Mutating a nanobody against a Kribbella DUF4241 protein

The surface this nanobody covers on its target, a DUF4241 domain-containing protein from Kribbella, is built mostly from loops and helices, with aromatic and aliphatic side chains set among charged ones. All structures and binding outcomes here are computed predictions, not measurements.

Target sequence: MSFDEWLDAEELLEQGAQHRWPERDVSTLEVVEVCHLDLATGRVVAVDPAYFHSFEDARPVVAEVAPGTYPVLLSVVAWPSTEESHRDSRAVTAATLKISDAPVARWEWLDERADGTVLGVGVDAGTACFYDASQRESLALLSEDEDRVEAALFEAADAGFAAVPDASGGTAAVFIGCGMGDGFYPIRIGRDASDRVAMVMIDLELLNHSTGRVDPASNRT

Starting nanobody: QVQLVESGGGLVQAGGSLRLSCAASGRSFDNYSMGWFRQAPGKERESVAAITNILFAKHYADSVKGRFTISRDNSKNTVYLQMNSLKPEDTAVYYCAATRKWDVEEEEYYAYWGQGTQVTVSS

Predicted structure:
């Protein structure tokens, strides 16, 4: 599927929107603030946590923002559930770092090239992650604790996210469960009217497989 | 991390039906897309049908389209292949496999495989 065919980023943030699917009931989109991320330097990195120890400073910074602590939003596709299907009734379709409350004036694919390639997160452990670039060494050391990493990966798969603390009690990283599994997930940048970064989103692809939106203003049919 | 066991194979006359089952054990069956593959004697293994996780999108080889139906029941950690209107050329060992990739037709993406179950269709 070409990125030109993907839904507009605004649709991934529309609380309560309903969508149709080829093989499933109509879903409801839930946009939930799940935690905050501490950006001590404001240099945002997005990566699969399996790669915390693989590269020194070679990882691209996906956005530079003012240092601070920022909300993390999950966009969750929620289908009706029964006892028999409870485990597969919810899945994350986007994770968004909200930098400001300013309205987003435009969205762009991160580092879109002439051939249509973009920057994003390559996922090999079913999980993506946001962190501040200054946390790389401490997260690499933390990743040597296999039990703790496994617990965080499991929590992200189960609850959609897991917040990883730093030594001071803040949030060093936020793990995001990728409901569609392993693959490549592009990053979108939302900019305000002054061209400042207002949102950083990992688009986890899922909603782009919907077949249409249910219009709440239409009649029942 | 997942173990797969096929069952339901056997001998059947042409035009008959069989239902294959693949029981999964181990961690997180719901996170895997599932496929059925087959290998006839002296031939390369080929994709037969696949079903994705979360969206349950279904894919079929042209040779079985309209005759075979794949389904999954996550509450029982099981994937099924209903095979109708069987032909002698369907004779093969049938394998269940699991992948974390969404491109479910690519055999190289499947990390976990069952032992296989024999299906023999007599003319």

Numbering is sequential along each chain rather than by an antibody scheme. Mutations are always in the binder, and each mutant is made from and compared with the running best, initially the starting nanobody.

(1) Asn53Tyr/Trp102Leu changes a CDR2 residue that grazes target Gly179 and a CDR3 residue that rests on target Met180. The mutant ranks worse and has no reliable bound structure. Tyrosine may crowd the target loop, or leucine may cover the methionine less well.

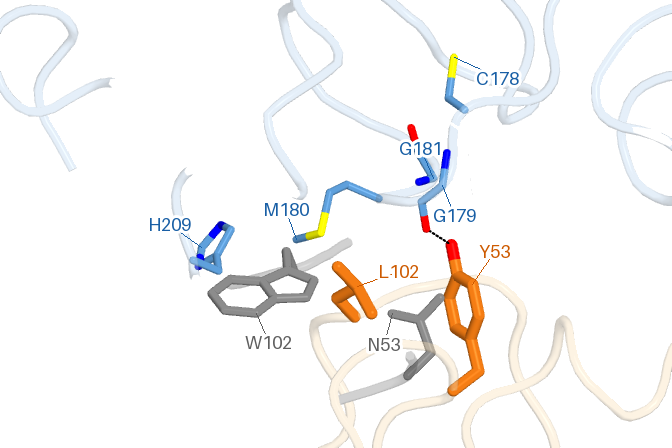
Trp102Leu and Asn53Tyr near target Gly179, Met180 and His209, with old side chains gray, new ones orange and target residues blue. Only one of the repeated predictions is pictured each time, with dashes for its possible hydrogen bonds; only those that persist from model to model count as bonds in the text.

(2) Asp30Tyr/Ile54Glu/Phe56Tyr/Arg100Lys involves all three CDRs. Asp30 forms a salt bridge with target Arg87, Phe56 leans on target Arg24, and Arg100 shares a backbone-to-backbone hydrogen bond with target Asp182. Ile54 hydrogen-bonds through its backbone to Arg24 and nestles against target Trp79, Ala91 and Leu206. The result is a predicted loss, with the binder's placement uncertain. Burying a charge at position 54 is one plausible cause.

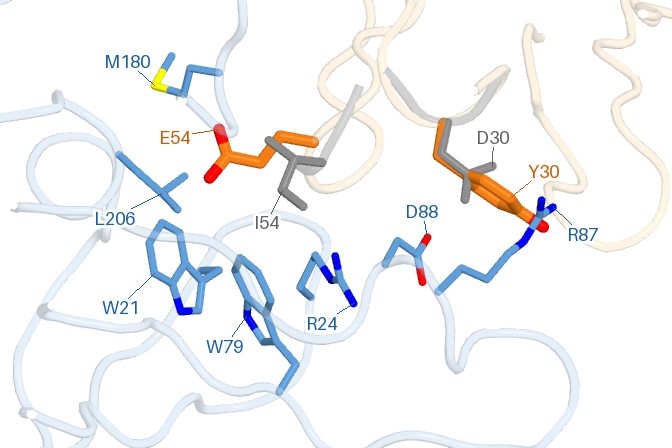
Ile54Glu and Asp30Tyr with target Trp79, Arg87 and Leu206.

(3) Asn53Met/Ile54Trp replaces the neighbours facing target Gly179 and the patch around target Trp79. This mutant is predicted to bind worse. Its contacts are unresolved, but both new side chains are hydrophobic, so size or shape may be the difficulty.

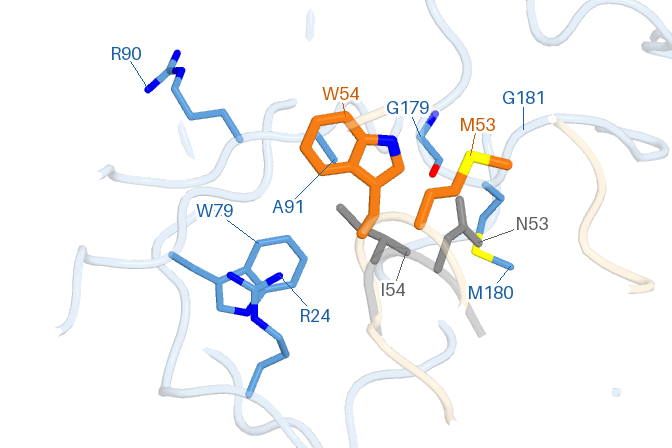
Ile54Trp and Asn53Met with target Trp79, Ala91 and Gly179.

(4) Leu55Arg/Arg100Lys alters a leucine lying against target Trp21, Trp79, Leu206 and His209, along with the backbone partner of target Asp182. The pair is predicted to be damaging, and no dependable complex emerges. Charged arginine probably suits the leucine's largely nonpolar surroundings poorly, although the lysine may contribute.

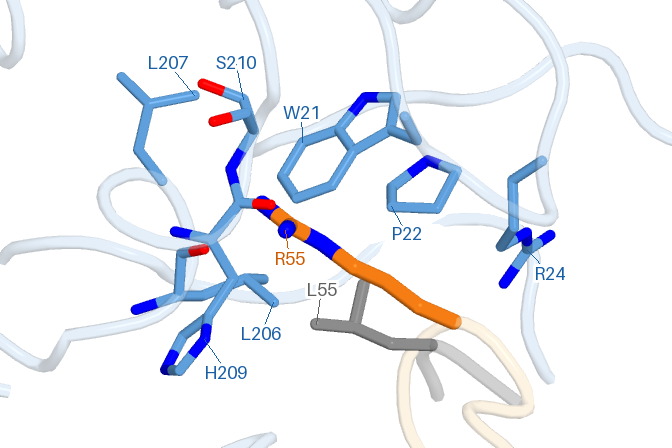
Leu55Arg with target Trp21, Leu206 and His209.

(5) Ile54Glu/Arg100Gln changes the residues that meet the target's Trp79 patch and Asp182. It is a poorer predicted binder, without a trustworthy pose. Glutamate would have to shed water to lie against nonpolar groups, a likely cost that cannot be separated from the glutamine's effect.

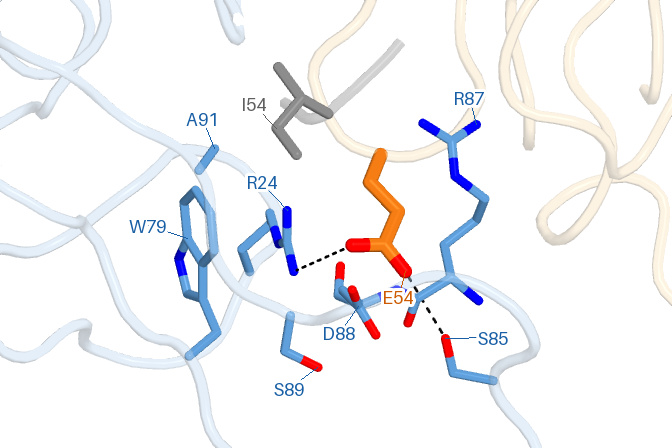
Ile54Glu with target Arg24, Trp79 and Ala91.

(6) Arg100Gly removes the side chain from the residue whose backbone bonds to target Asp182. It ranks worse and cannot be placed with confidence. The old contact does not explain this, since glycine can make the same bond; a more flexible CDR3 might be costly in this particular design.

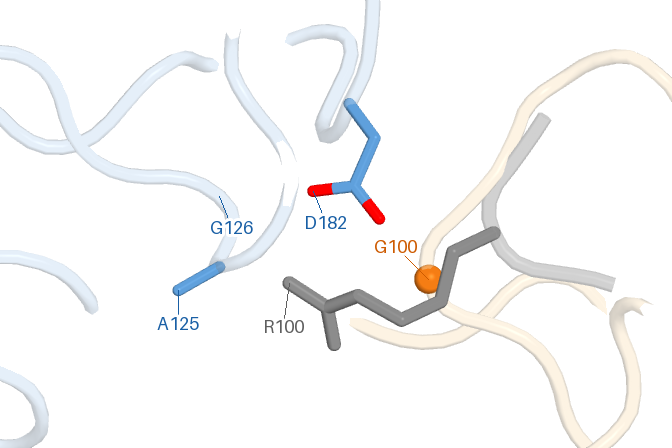
Arg100Gly with target Ala125, Gly126 and Asp182.

(7) Asn53Leu/Ile54Asn/Leu55His/Trp102Met replaces the light contact with target Gly179, both aliphatic residues on target Trp79 and Leu206, and the ring on target Met180. A predicted loss follows, with no settled binding mode. Greater polarity at positions 54 and 55 may be responsible, though any of the four mutations could matter.

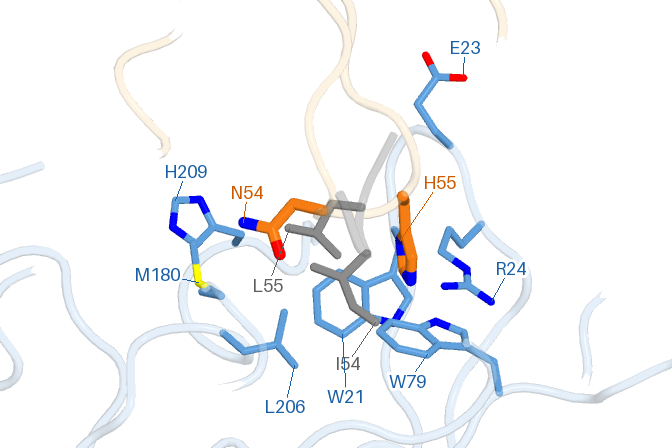
Leu55His and Ile54Asn with target Trp21, Trp79 and Leu206.

(8) Ala57Ile enlarges a CDR2 residue that has no consistent contact with the target. The mutant ranks better and becomes the running best. Ile57 only brushes target His209, while binder Trp102 gains a hydrogen bond to the backbone of target Met180. The branched side chain may therefore act indirectly, by adjusting how the binder sits.

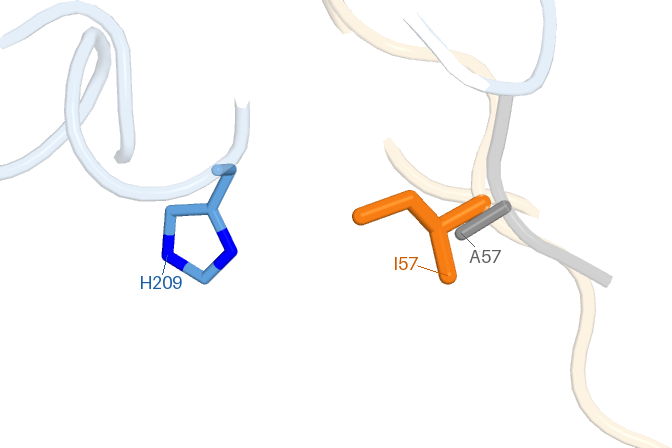
Ala57Ile with target His209.

(9) Ile54Val/Trp102Phe trims two hydrophobic residues. In the running best, Ile54 touches target Trp79, Ala91, Gly179 and Leu206, while Trp102 bonds to target Met180 and lies against it and His209. The predicted gain is large, and both mutations are carried forward. Val54 keeps the backbone bond to target Arg24 and contacts Trp79, Met180 and Leu206. Phe102 still covers Met180 and His209 but lacks the hydrogen bond, and binder Asn53 loses one to the Gly179 backbone. A better nonpolar fit may outweigh those bonds, though neither mutation can be credited alone.

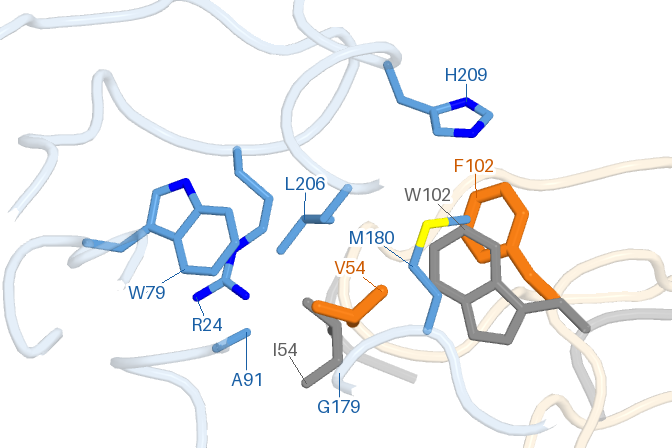
Ile54Val and Trp102Phe with target Trp79, Met180, Leu206 and His209.

(10) Arg27Lys/Asn53Asp/Ile57Thr/Arg100Lys changes arginines resting on target Phe154 and Asp182, an asparagine skimming target Gly179 to Gly181, and an isoleucine now just reaching target Glu23. The mutant ranks far worse, leaving its interface undefined. One possibility is that Asp53 brings an unwelcome negative charge near the loop's backbone carbonyls.

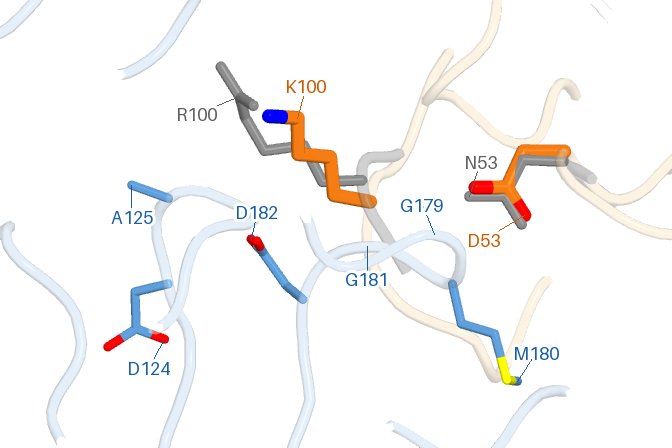
Arg100Lys and Asn53Asp with target Gly179, Gly181 and Asp182.

(11) Arg100Gly now removes a side chain that lies against target Asp182. It is predicted to be tolerated, ranking about the same, so the running best keeps arginine. Gly100 retains the backbone bond to Asp182, suggesting that the side chain is dispensable here. The contrast with mutant 6 shows how a mutation's effect can depend on the rest of the binder.

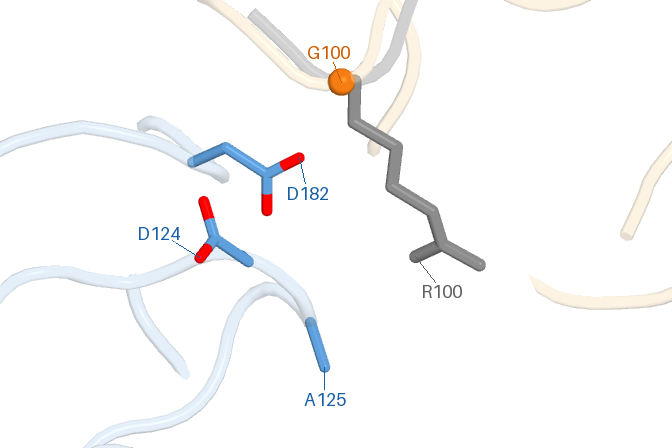
Arg100Gly with target Asp124, Ala125 and Asp182.

(12) Asn31Leu/Thr52Asp/Phe56Trp/Arg100Gly combines that truncation beside target Asp182 with three other mutations. Asn31 grazes target Ala157, Thr52 has no steady target partner, and Phe56 sits against target Arg24 and Asp88. This is a better predicted binder, and all four enter the running best. Leu31, Asp52 and Trp56 behave much like their predecessors, and Gly100 keeps its backbone bond. Binder Ile57 settles onto target Pro22 and Glu23, while framework Asn74 and Asn77 lose hydrogen bonds to target Arg87. The broader ring at 56 or a shift of CDR2 may help, but the contacts single out no cause.

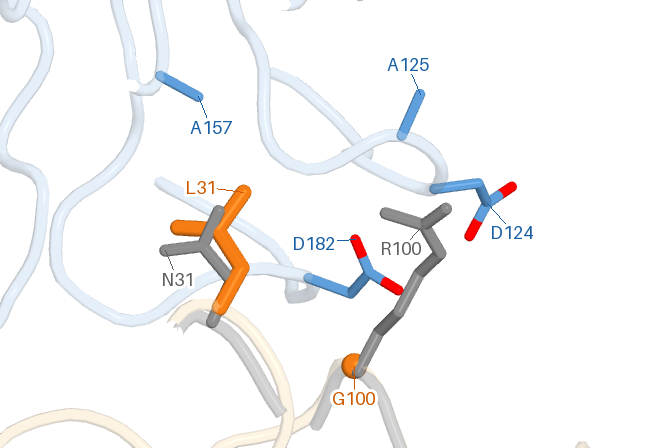
Arg100Gly and Asn31Leu with target Ala157 and Asp182.

(13) Val54Asn puts an amide of similar size where valine meets target Trp79, Met180 and Leu206. The mutant is predicted to bind far worse and yields no reliable complex. Because this mutation stands alone, it gives good grounds to infer that the patch prefers a nonpolar side chain, whose burial leaves no hydrogen-bonding groups unsatisfied.

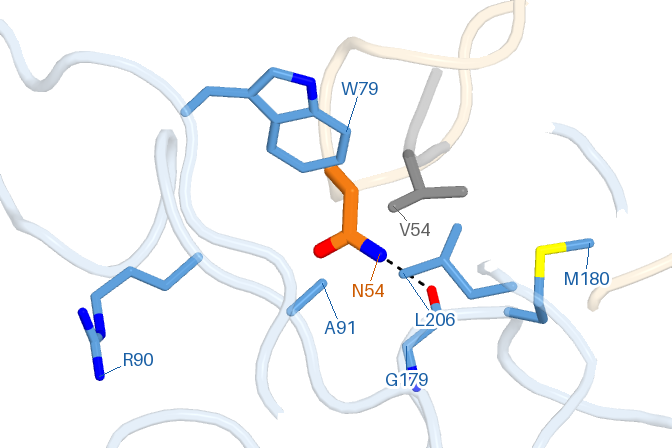
Val54Asn with target Trp79, Met180 and Leu206.

(14) Asn53Gln/Val54Gln/Leu55Ile/Gly100Tyr alters the residues bonded to the target backbone at Met180 and Asp182, plus the aliphatic pair on target Trp79 and Leu206. The predicted loss is large, and the new contacts cannot be established. Polar Gln54 is the likeliest cause given mutant 13, but the other mutations may add to it.

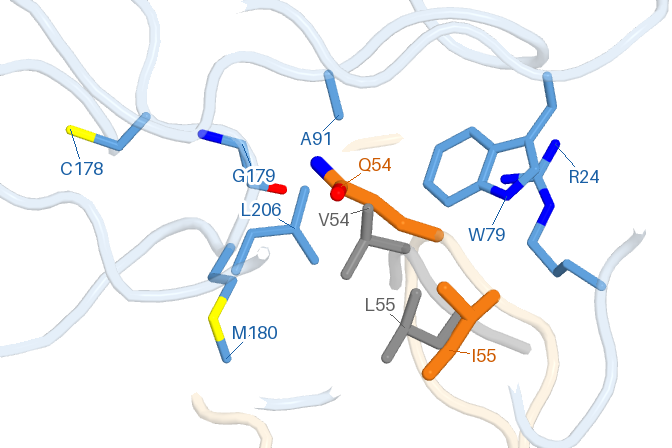
Val54Gln and Leu55Ile with target Trp79, Met180 and Leu206.

(15) Val54Tyr/Ile57Leu/Lys58Arg/Lys101Arg replaces the valine on the target's Trp79 patch and the isoleucine on target Pro22 and Glu23. Lys58 forms a salt bridge with that glutamate, and Lys101 lightly touches target Met180 and Asp182. The combination ranks far worse, with no credible pose. Tyrosine may be too bulky at position 54, as tryptophan may be in mutant 3, though neither is tested alone.

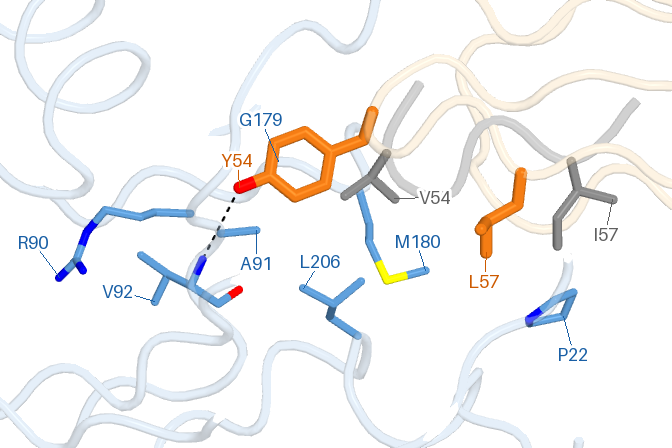
Val54Tyr and Ile57Leu with target Pro22, Met180 and Leu206.

The overall best is mutant 12, which differs from the start by Asn31Leu/Thr52Asp/Ile54Val/Phe56Trp/Ala57Ile/Arg100Gly/Trp102Phe. It ranks far better than the starting nanobody, and its interface is predicted with confidence.

Final sequence: QVQLVESGGGLVQAGGSLRLSCAASGRSFDLYSMGWFRQAPGKERESVAAIDNVLWIKHYADSVKGRFTISRDNSKNTVYLQMNSLKPEDTAVYYCAATGKFDVEEEEYYAYWGQGTQVTVSS

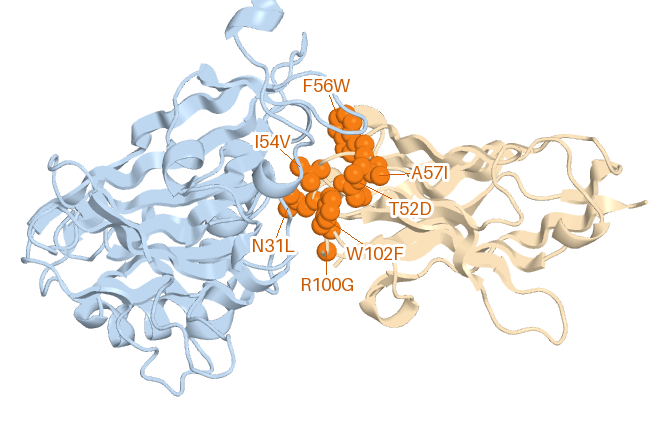
The final complex, with the target pale blue, the binder pale orange and side chains that differ from the start as orange spheres.

Against this target, the predictions favor compact aliphatic CDR2 side chains on the hydrophobic patch: Val54 on target Trp79, Met180 and Leu206, and Leu55 on target Trp21, Trp79 and Leu206. They also favor isoleucine over alanine at 57, beside target Pro22 and Glu23. Aromatic rings complete the packing, Phe102 on target Met180 and His209 and Trp56 on target Arg24 and Asp88, although each arrives with other mutations.

Polar contacts accompany this core in the model. Binder Arg27, Asp30 and Lys58 form salt bridges with target Glu150, Arg87 and Glu23, respectively, while binder Asn53 and Asn74 hydrogen-bond to the target's Met180 backbone and Asp88. Position 100 meets target Asp182 through its backbone and accepts glycine in the improved design.

The clearest thing to avoid is a polar side chain at 54. Charge or large rings there, and replacements of Asn53 or Leu55, also accompany predicted losses, but only in combinations, so that evidence is weaker.